Engineer: The target is guanyl-specific ribonuclease Sa3: MSSTPISSRATISATARSSDGLPTIREDQLPSEAQHTLNLIDAGGPFPFRRDGIVYHNNSGALPHHEDGWYHEYTVVTPGVSGRGPRRVVCGSDAACFWTADHYSTFRRIVR
The starting design is a 90-residue minibinder: MREIVKRELREIKRVAREVVERLPEHRELFERMDRALEGMLEAWDRGDLGRFFWLLDEVDNAIERMGPNEDLRRLRRLVDRFAERVAKLR

Predicted complex (target, then binder):
């Protein structure tokens, strides 16, 4: 068992982690709304919220360090919540993307 | 040093109070927004940026729930400019 077996979709095992030390999550294990946001990012929009696509400055240092302007953030719709809710995808200029469900408090690297 | 943030928050509160007189059907949403703005002033004074930004999203949510409305144009613009300014802190 070299990494988290994919016998269960709900498995959030931390046996797999990226070289930057962040836990990972596979794209197909994301909520469908997050997968939709990734598709919109790939297409260049349009996006549902006025702040989608703005720079995320990473002042907390939760993500790998890069120059300012490297990261952009996007809202992931939370079903049953009006407005933006707590869910985000943050993507860097190298196309690496990160998932947060808790309003930037913790992130997982998205593995495709 | 961060007096600009507090000044802009107070201006947003002032403009919102003017707008609610023209949109009494949204009074409850304006009250939620006013509480969120007051909470932002308090969070700012404590240096609690997590709560500060959570409450900024609540301000946005309140305005969005009011729907498109010409009377909200100035308020929306003030909040957007403010959010863009403070986004640099996150």
């Amino acid at each position: 068992m070299s990494s988290t077996p994919i016998s269960s979709r709900a498995t959030i095992s931390a046996t797999a982690r990226s070289s930057d030390g962040l836990p990972t999550i596979r794209e197909d294990q994301l909520p469908s709304e997050a997968q939709h946001t990734l598709n919109l990012i790939d297409a260049g929009g349009p996006f549902p919220f006025r702040r989608d696509g703005i720079v995320y400055h990473n002042n907390s240092g939760a993500l790998p360090h890069h120059e300012d302007g490297w990261y952009h953030e996007y809202t992931v719709v939370t079903p049953g919540v009006s407005g933006r809710g707590p869910r985000r995808v943050v993507c860097g200029s190298d196309a690496a993307c990160f998932w947060t469900a808790d309003h930037y408090s913790t992130f997982r690297r998205i593995v495709r | 040093m961060r007096e600009i943030v507090k000044r802009e928050l107070r201006e947003i509160k002032r403009v919102a109070r003017e707008v609610v007189e023209r949109l009494p059907e949204h009074r409850e949403l304006f009250e939620r927004m006013d509480r969120a703005l007051e909470g932002m002033l308090e969070a700012w004074d404590r240096g609690d940026l997590g709560r500060f930004f959570w409450l900024l999203d609540e301000v946005d949510n309140a305005i969005e729930r009011m729907g498109p409305n010409e009377d909200l144009r100035r308020l929306r613009r003030l909040v957007d400019r403010f959010a863009e300014r403070v986004a640099k802190l996150r």
How does it sit?

Analyst: All structures and binding effects here are computed, and none has been tested experimentally. Helices 3 and 4 face an arginine-rich surface made mostly of loops. Binder D57 forms salt bridges with target R84 and R88, while binder D60, E64 and D80 pair with the target's R50/R51 patch. Binder W54 rests against target P86 and H103, and the binder's tail makes backbone hydrogen bonds with target N58 and N59.

Engineer: What does F53H/D60R/R76S/A87M do?

Analyst: Computed binding goes down sharply, and no reliable pose emerges. D60R puts a positive charge where an acid paired with target R51. Repulsion is plausible, though the four mutations cannot be separated.

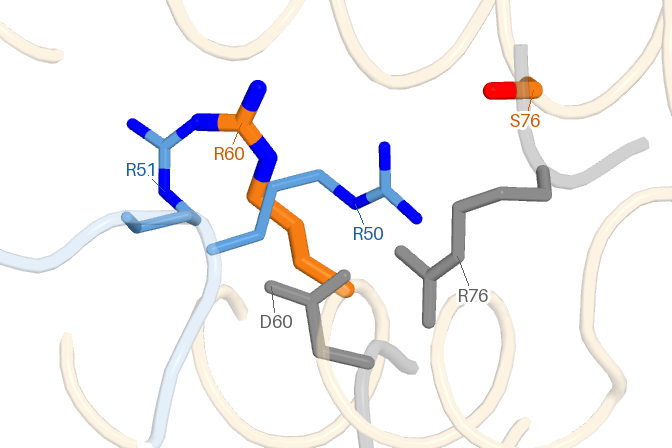
D60R and R76S with target R50 and R51, showing old side chains in gray, new ones in orange and target residues in blue. Dashes in these pictures mark polar contacts in a single prediction; the text goes by what most predictions agree on, which may be fewer bonds.

Engineer: And W54H/R76Q/D80I/R90L?

Analyst: This mutant is inferior by the score, and it sits differently. Position 54 leaves target P86 and H103, position 80 trades its salt bridges for target S105, and the binder's L90 only grazes target P86. Removing several anchors together probably explains the shift.

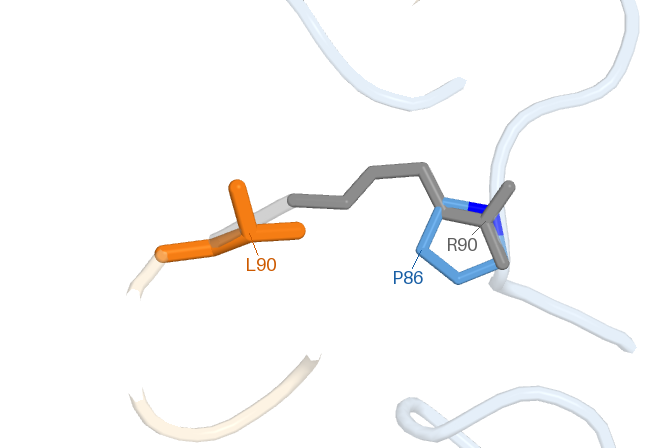
R90L with target P86, the old binder overlaid on the new pose.

Engineer: What about D57A alone?

Analyst: It is computed to be strongly unfavorable, leaving the placement uncertain. Alanine cannot replace this helix 3 aspartate's salt bridges to target R84 and R88 or its hydrogen bond to target H103, which suggests a central anchor.

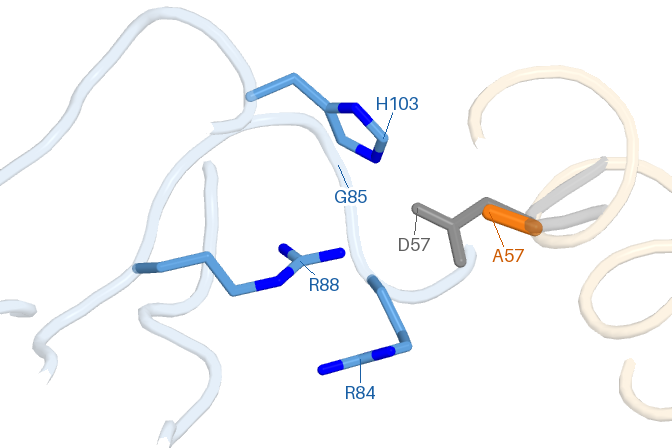
D57A overlaid on the earlier pose, with target R84, G85, R88 and H103.

Engineer: And D57P?

Analyst: Again computed binding goes far down, with no dependable pose. Proline may distort the helix, but the alanine result suggests that losing the aspartate is enough.

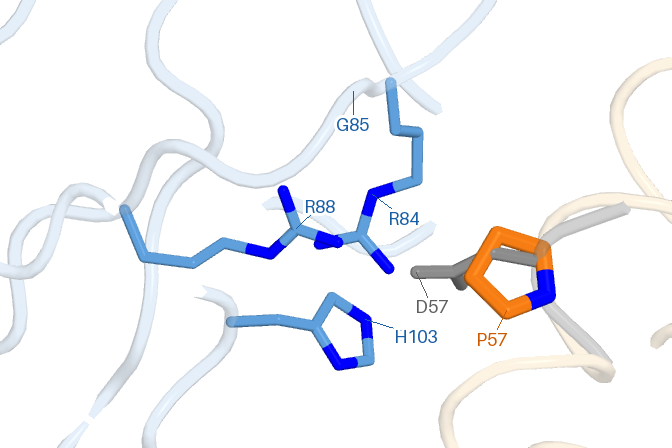
D57P overlaid on the earlier pose, with target R84, G85, R88 and H103.

Engineer: How does A87G fare?

Analyst: Computed binding is about unchanged, so the starting design remains the incumbent. This helix 4 alanine only brushes target I54 and H57, and glycine still brushes the latter. Binder E64 and R90 lose their salt bridges at no evident net cost.

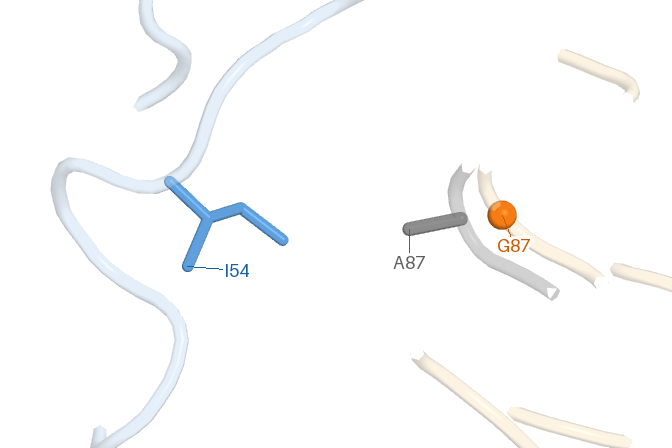
A87G with target I54.

Engineer: What happens with R76D/R90N?

Analyst: The pair is computed to be unfavorable. Binder D76 turns a like-charge encounter with target R50 into a salt bridge, but binder E64 loses its own bridge there. The terminal asparagine keeps the backbone hydrogen bonds while giving up target Y104 and E73. Those losses seem to outweigh the gain.

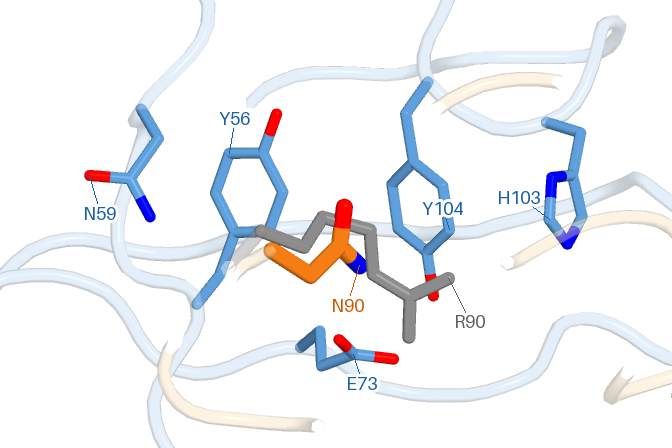
R90N with target Y56, N59, E73, H103 and Y104.

Engineer: And N61D/R73E/A87G/K88P?

Analyst: Computed binding goes up, making this the incumbent. Binder D61 keeps asparagine's contacts with target G83 and R84, binder P88 still rests on target H57, and binder position 73 has no lasting contact. Binder D60 gains a bridge to target R50, while binder R76 no longer sits near target R51. Added negative charge may suit this surface, but no single mutation can take the credit.

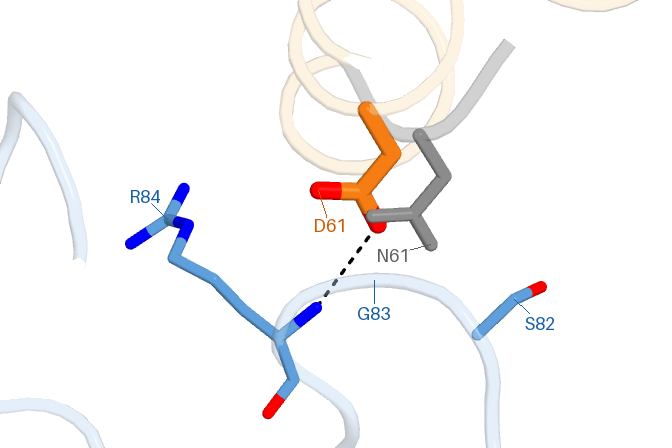
N61D with target S82, G83 and R84.

Engineer: On that background, what does E64R/R65H/V79I/R90E do?

Analyst: It is far inferior by the score and cannot be placed reliably. Position 64 turns positive where it paired with target R50, and the terminus loses the arginine that lay against target Y104. Either charge reversal could contribute.

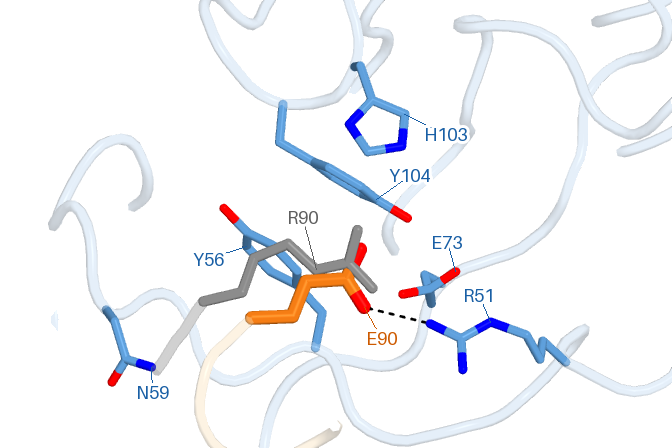
R90E with target R51, Y56, N59, E73, H103 and Y104.

Engineer: What about A83I?

Analyst: It is computed to be favorable and is carried forward. Like alanine, isoleucine on helix 4 only skims target R51, so its own contacts do not explain the gain. The effect may be indirect: binder D60 and D61 gain salt bridges to target R84, although D60 releases target R50.

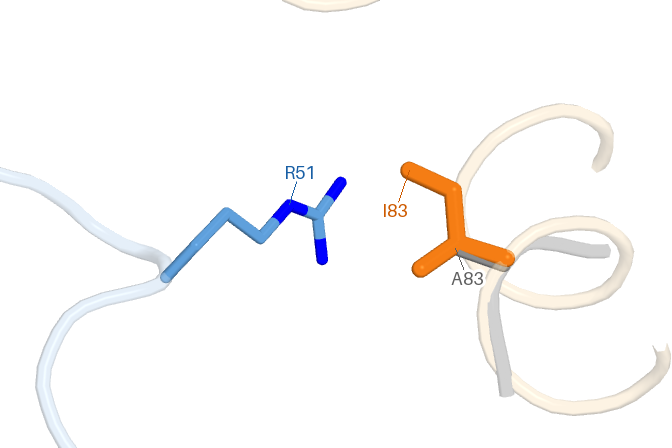
A83I with target R51.

Engineer: And F53Y/D60L/R76S/D80I?

Analyst: Computed binding goes down steeply, without a trustworthy pose. Hydrophobic residues replace the acids at 60 and 80, which together engaged target R50, R51 and R84, probably leaving those charges short of partners.

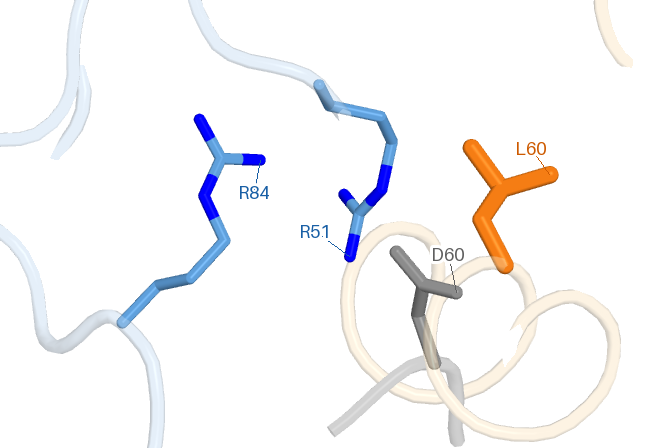
D60L with target R51 and R84.

Engineer: How does R65S/I83Y compare?

Analyst: It is superior by the score and becomes the incumbent. Binder Y83 lies against target R51 and hydrogen-bonds to target R84, against which binder D57 and D61 now also pack. Position 65 loses its hydrogen bond to target S82. Tyrosine's ring and hydroxyl plausibly suit the two arginines, though its effect is not isolated.

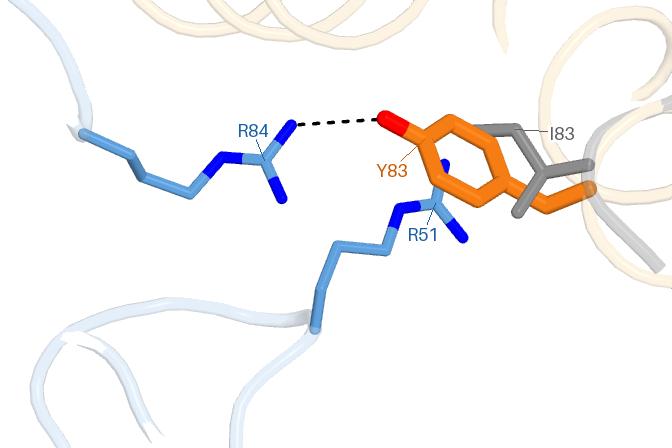
I83Y with target R51 and R84.

Engineer: What does P88T do?

Analyst: The mutant is about level by the score, so proline stays. Threonine keeps the contact with target H57 and restores a backbone hydrogen bond to target N59, apparently for little net benefit.

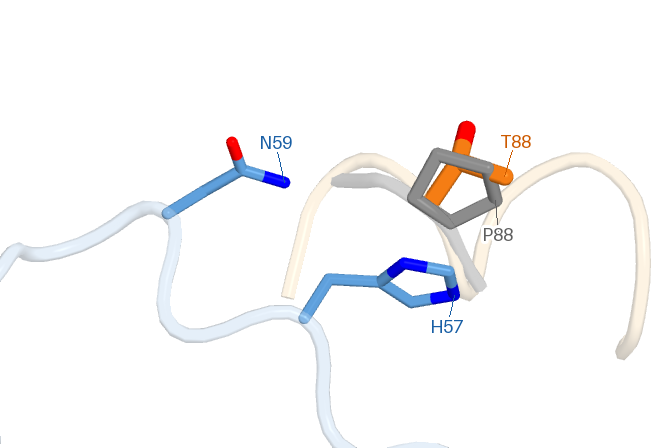
P88T with target H57 and N59.

Engineer: And D61M/V79E?

Analyst: Computed binding goes down. Methionine adds packing with target F49, and binder E79 pairs with target R51. However, target R84 loses its hydrogen bond with binder position 61 and its salt bridges with positions 60 and 61. That polar network seems worth more than the new contacts.

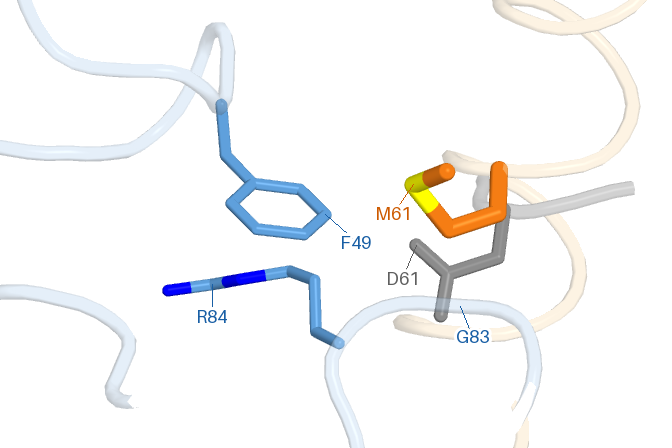
D61M with target F49, G83 and R84.

Engineer: What about Y83W/L89Y?

Analyst: This pair is inferior by the score. Tryptophan covers target R51 and I54 but lacks tyrosine's hydrogen bond to target R84, while position 89 keeps its backbone bond to target N59. The missing hydroxyl may matter, though either mutation could be responsible.

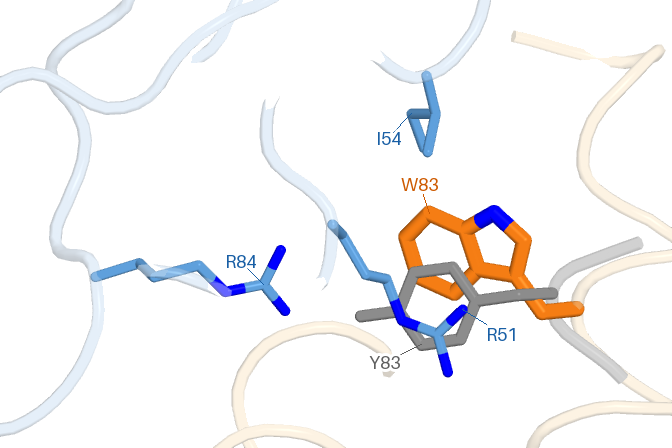
Y83W with target R51, I54 and R84.

Engineer: How does D57Q/P88L fare?

Analyst: It is computed to be unfavorable. Glutamine hydrogen-bonds to target G85, R88 and H103 but cannot form salt bridges, consistent with a need for charge at 57. The tail may contribute too: binder L88 gains a backbone bond to target N59 as binder L89 and R90 lose theirs.

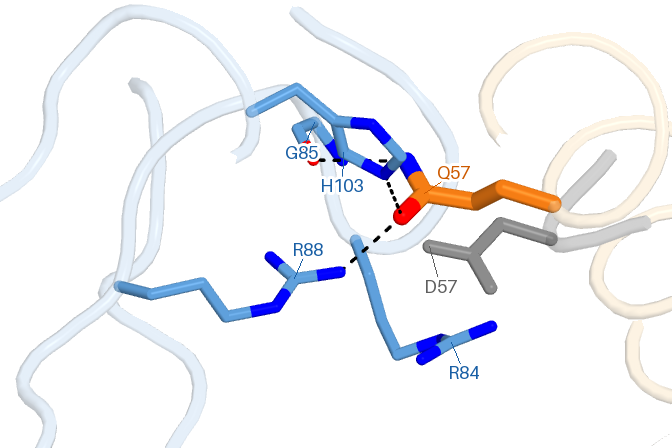
D57Q with target R84, G85, R88 and H103.

Engineer: And K13E/E64D/Y83A/L89F?

Analyst: Computed binding goes down here. Binder D64 still pairs with target R50, position 89 keeps its backbone bond, and position 13 on helix 1 makes no persistent contact. Alanine at 83 gives up the packing on target R51 and the hydrogen bond to target R84, a likely but unproven cause.

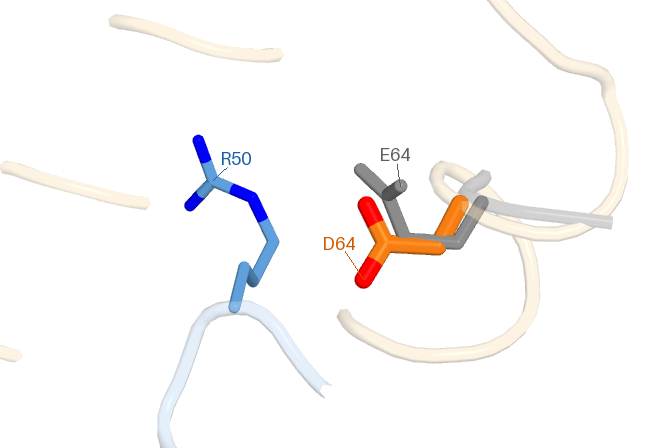
E64D with target R50.

Engineer: What happens with L89F/R90D?

Analyst: By the score, it is inferior to the incumbent. Both positions keep backbone bonds to target N59, but aspartate loses arginine's packing against target Y56 and Y104 and puts a like charge beside target E73, formerly a salt-bridge partner. This corner appears poorly suited to an acid.

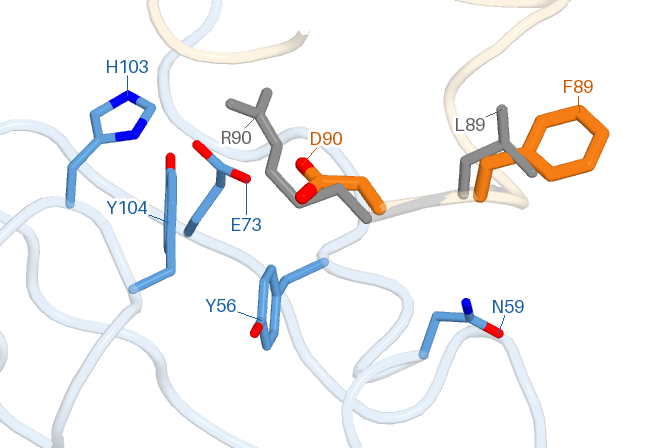
R90D and L89F with target Y56, N59, E73, H103 and Y104.

Engineer: Which design is best overall?

Analyst: The incumbent carrying N61D/R65S/R73E/A83Y/A87G/K88P, which is far superior to the start by the score and has a confidently predicted interface: MREIVKRELREIKRVAREVVERLPEHRELFERMDRALEGMLEAWDRGDLGRFFWLLDEVDDAIESMGPNEDLERLRRLVDRFYERVGPLR

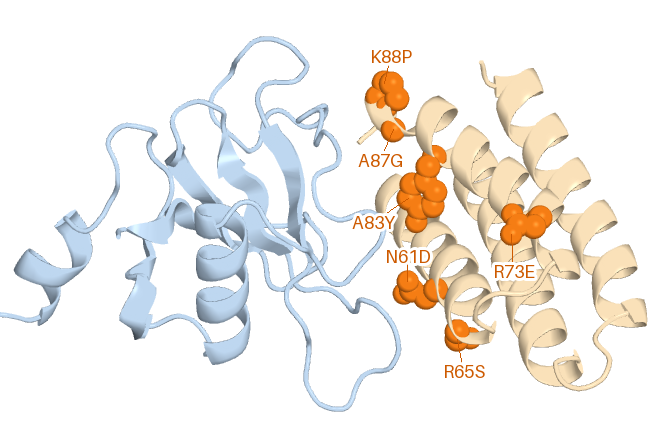
The final complex, with the target in pale blue, the binder in pale orange and side chains that differ from the start as orange spheres.

Engineer: What does this target want from a binder?

Analyst: The predictions favor acids at binder positions 57, 60, 61, 64 and 80, facing target R50, R51, R84 and R88, with the clearest evidence for D57. They also favor tyrosine at 83, which packs against one arginine and hydrogen-bonds to another. Binder W54 supplies aromatic packing on target P86 and H103, and binder R90 suits target Y56, Y104 and E73 while the tail's backbone holds target N58 and N59. Most of these preferences are inferred from combined mutations.

Positions 87 and 88 appear more tolerant. The predictions argue against removing the charge at 57, replacing the interface acids with basic or hydrophobic residues, or extending the negative charge to position 90.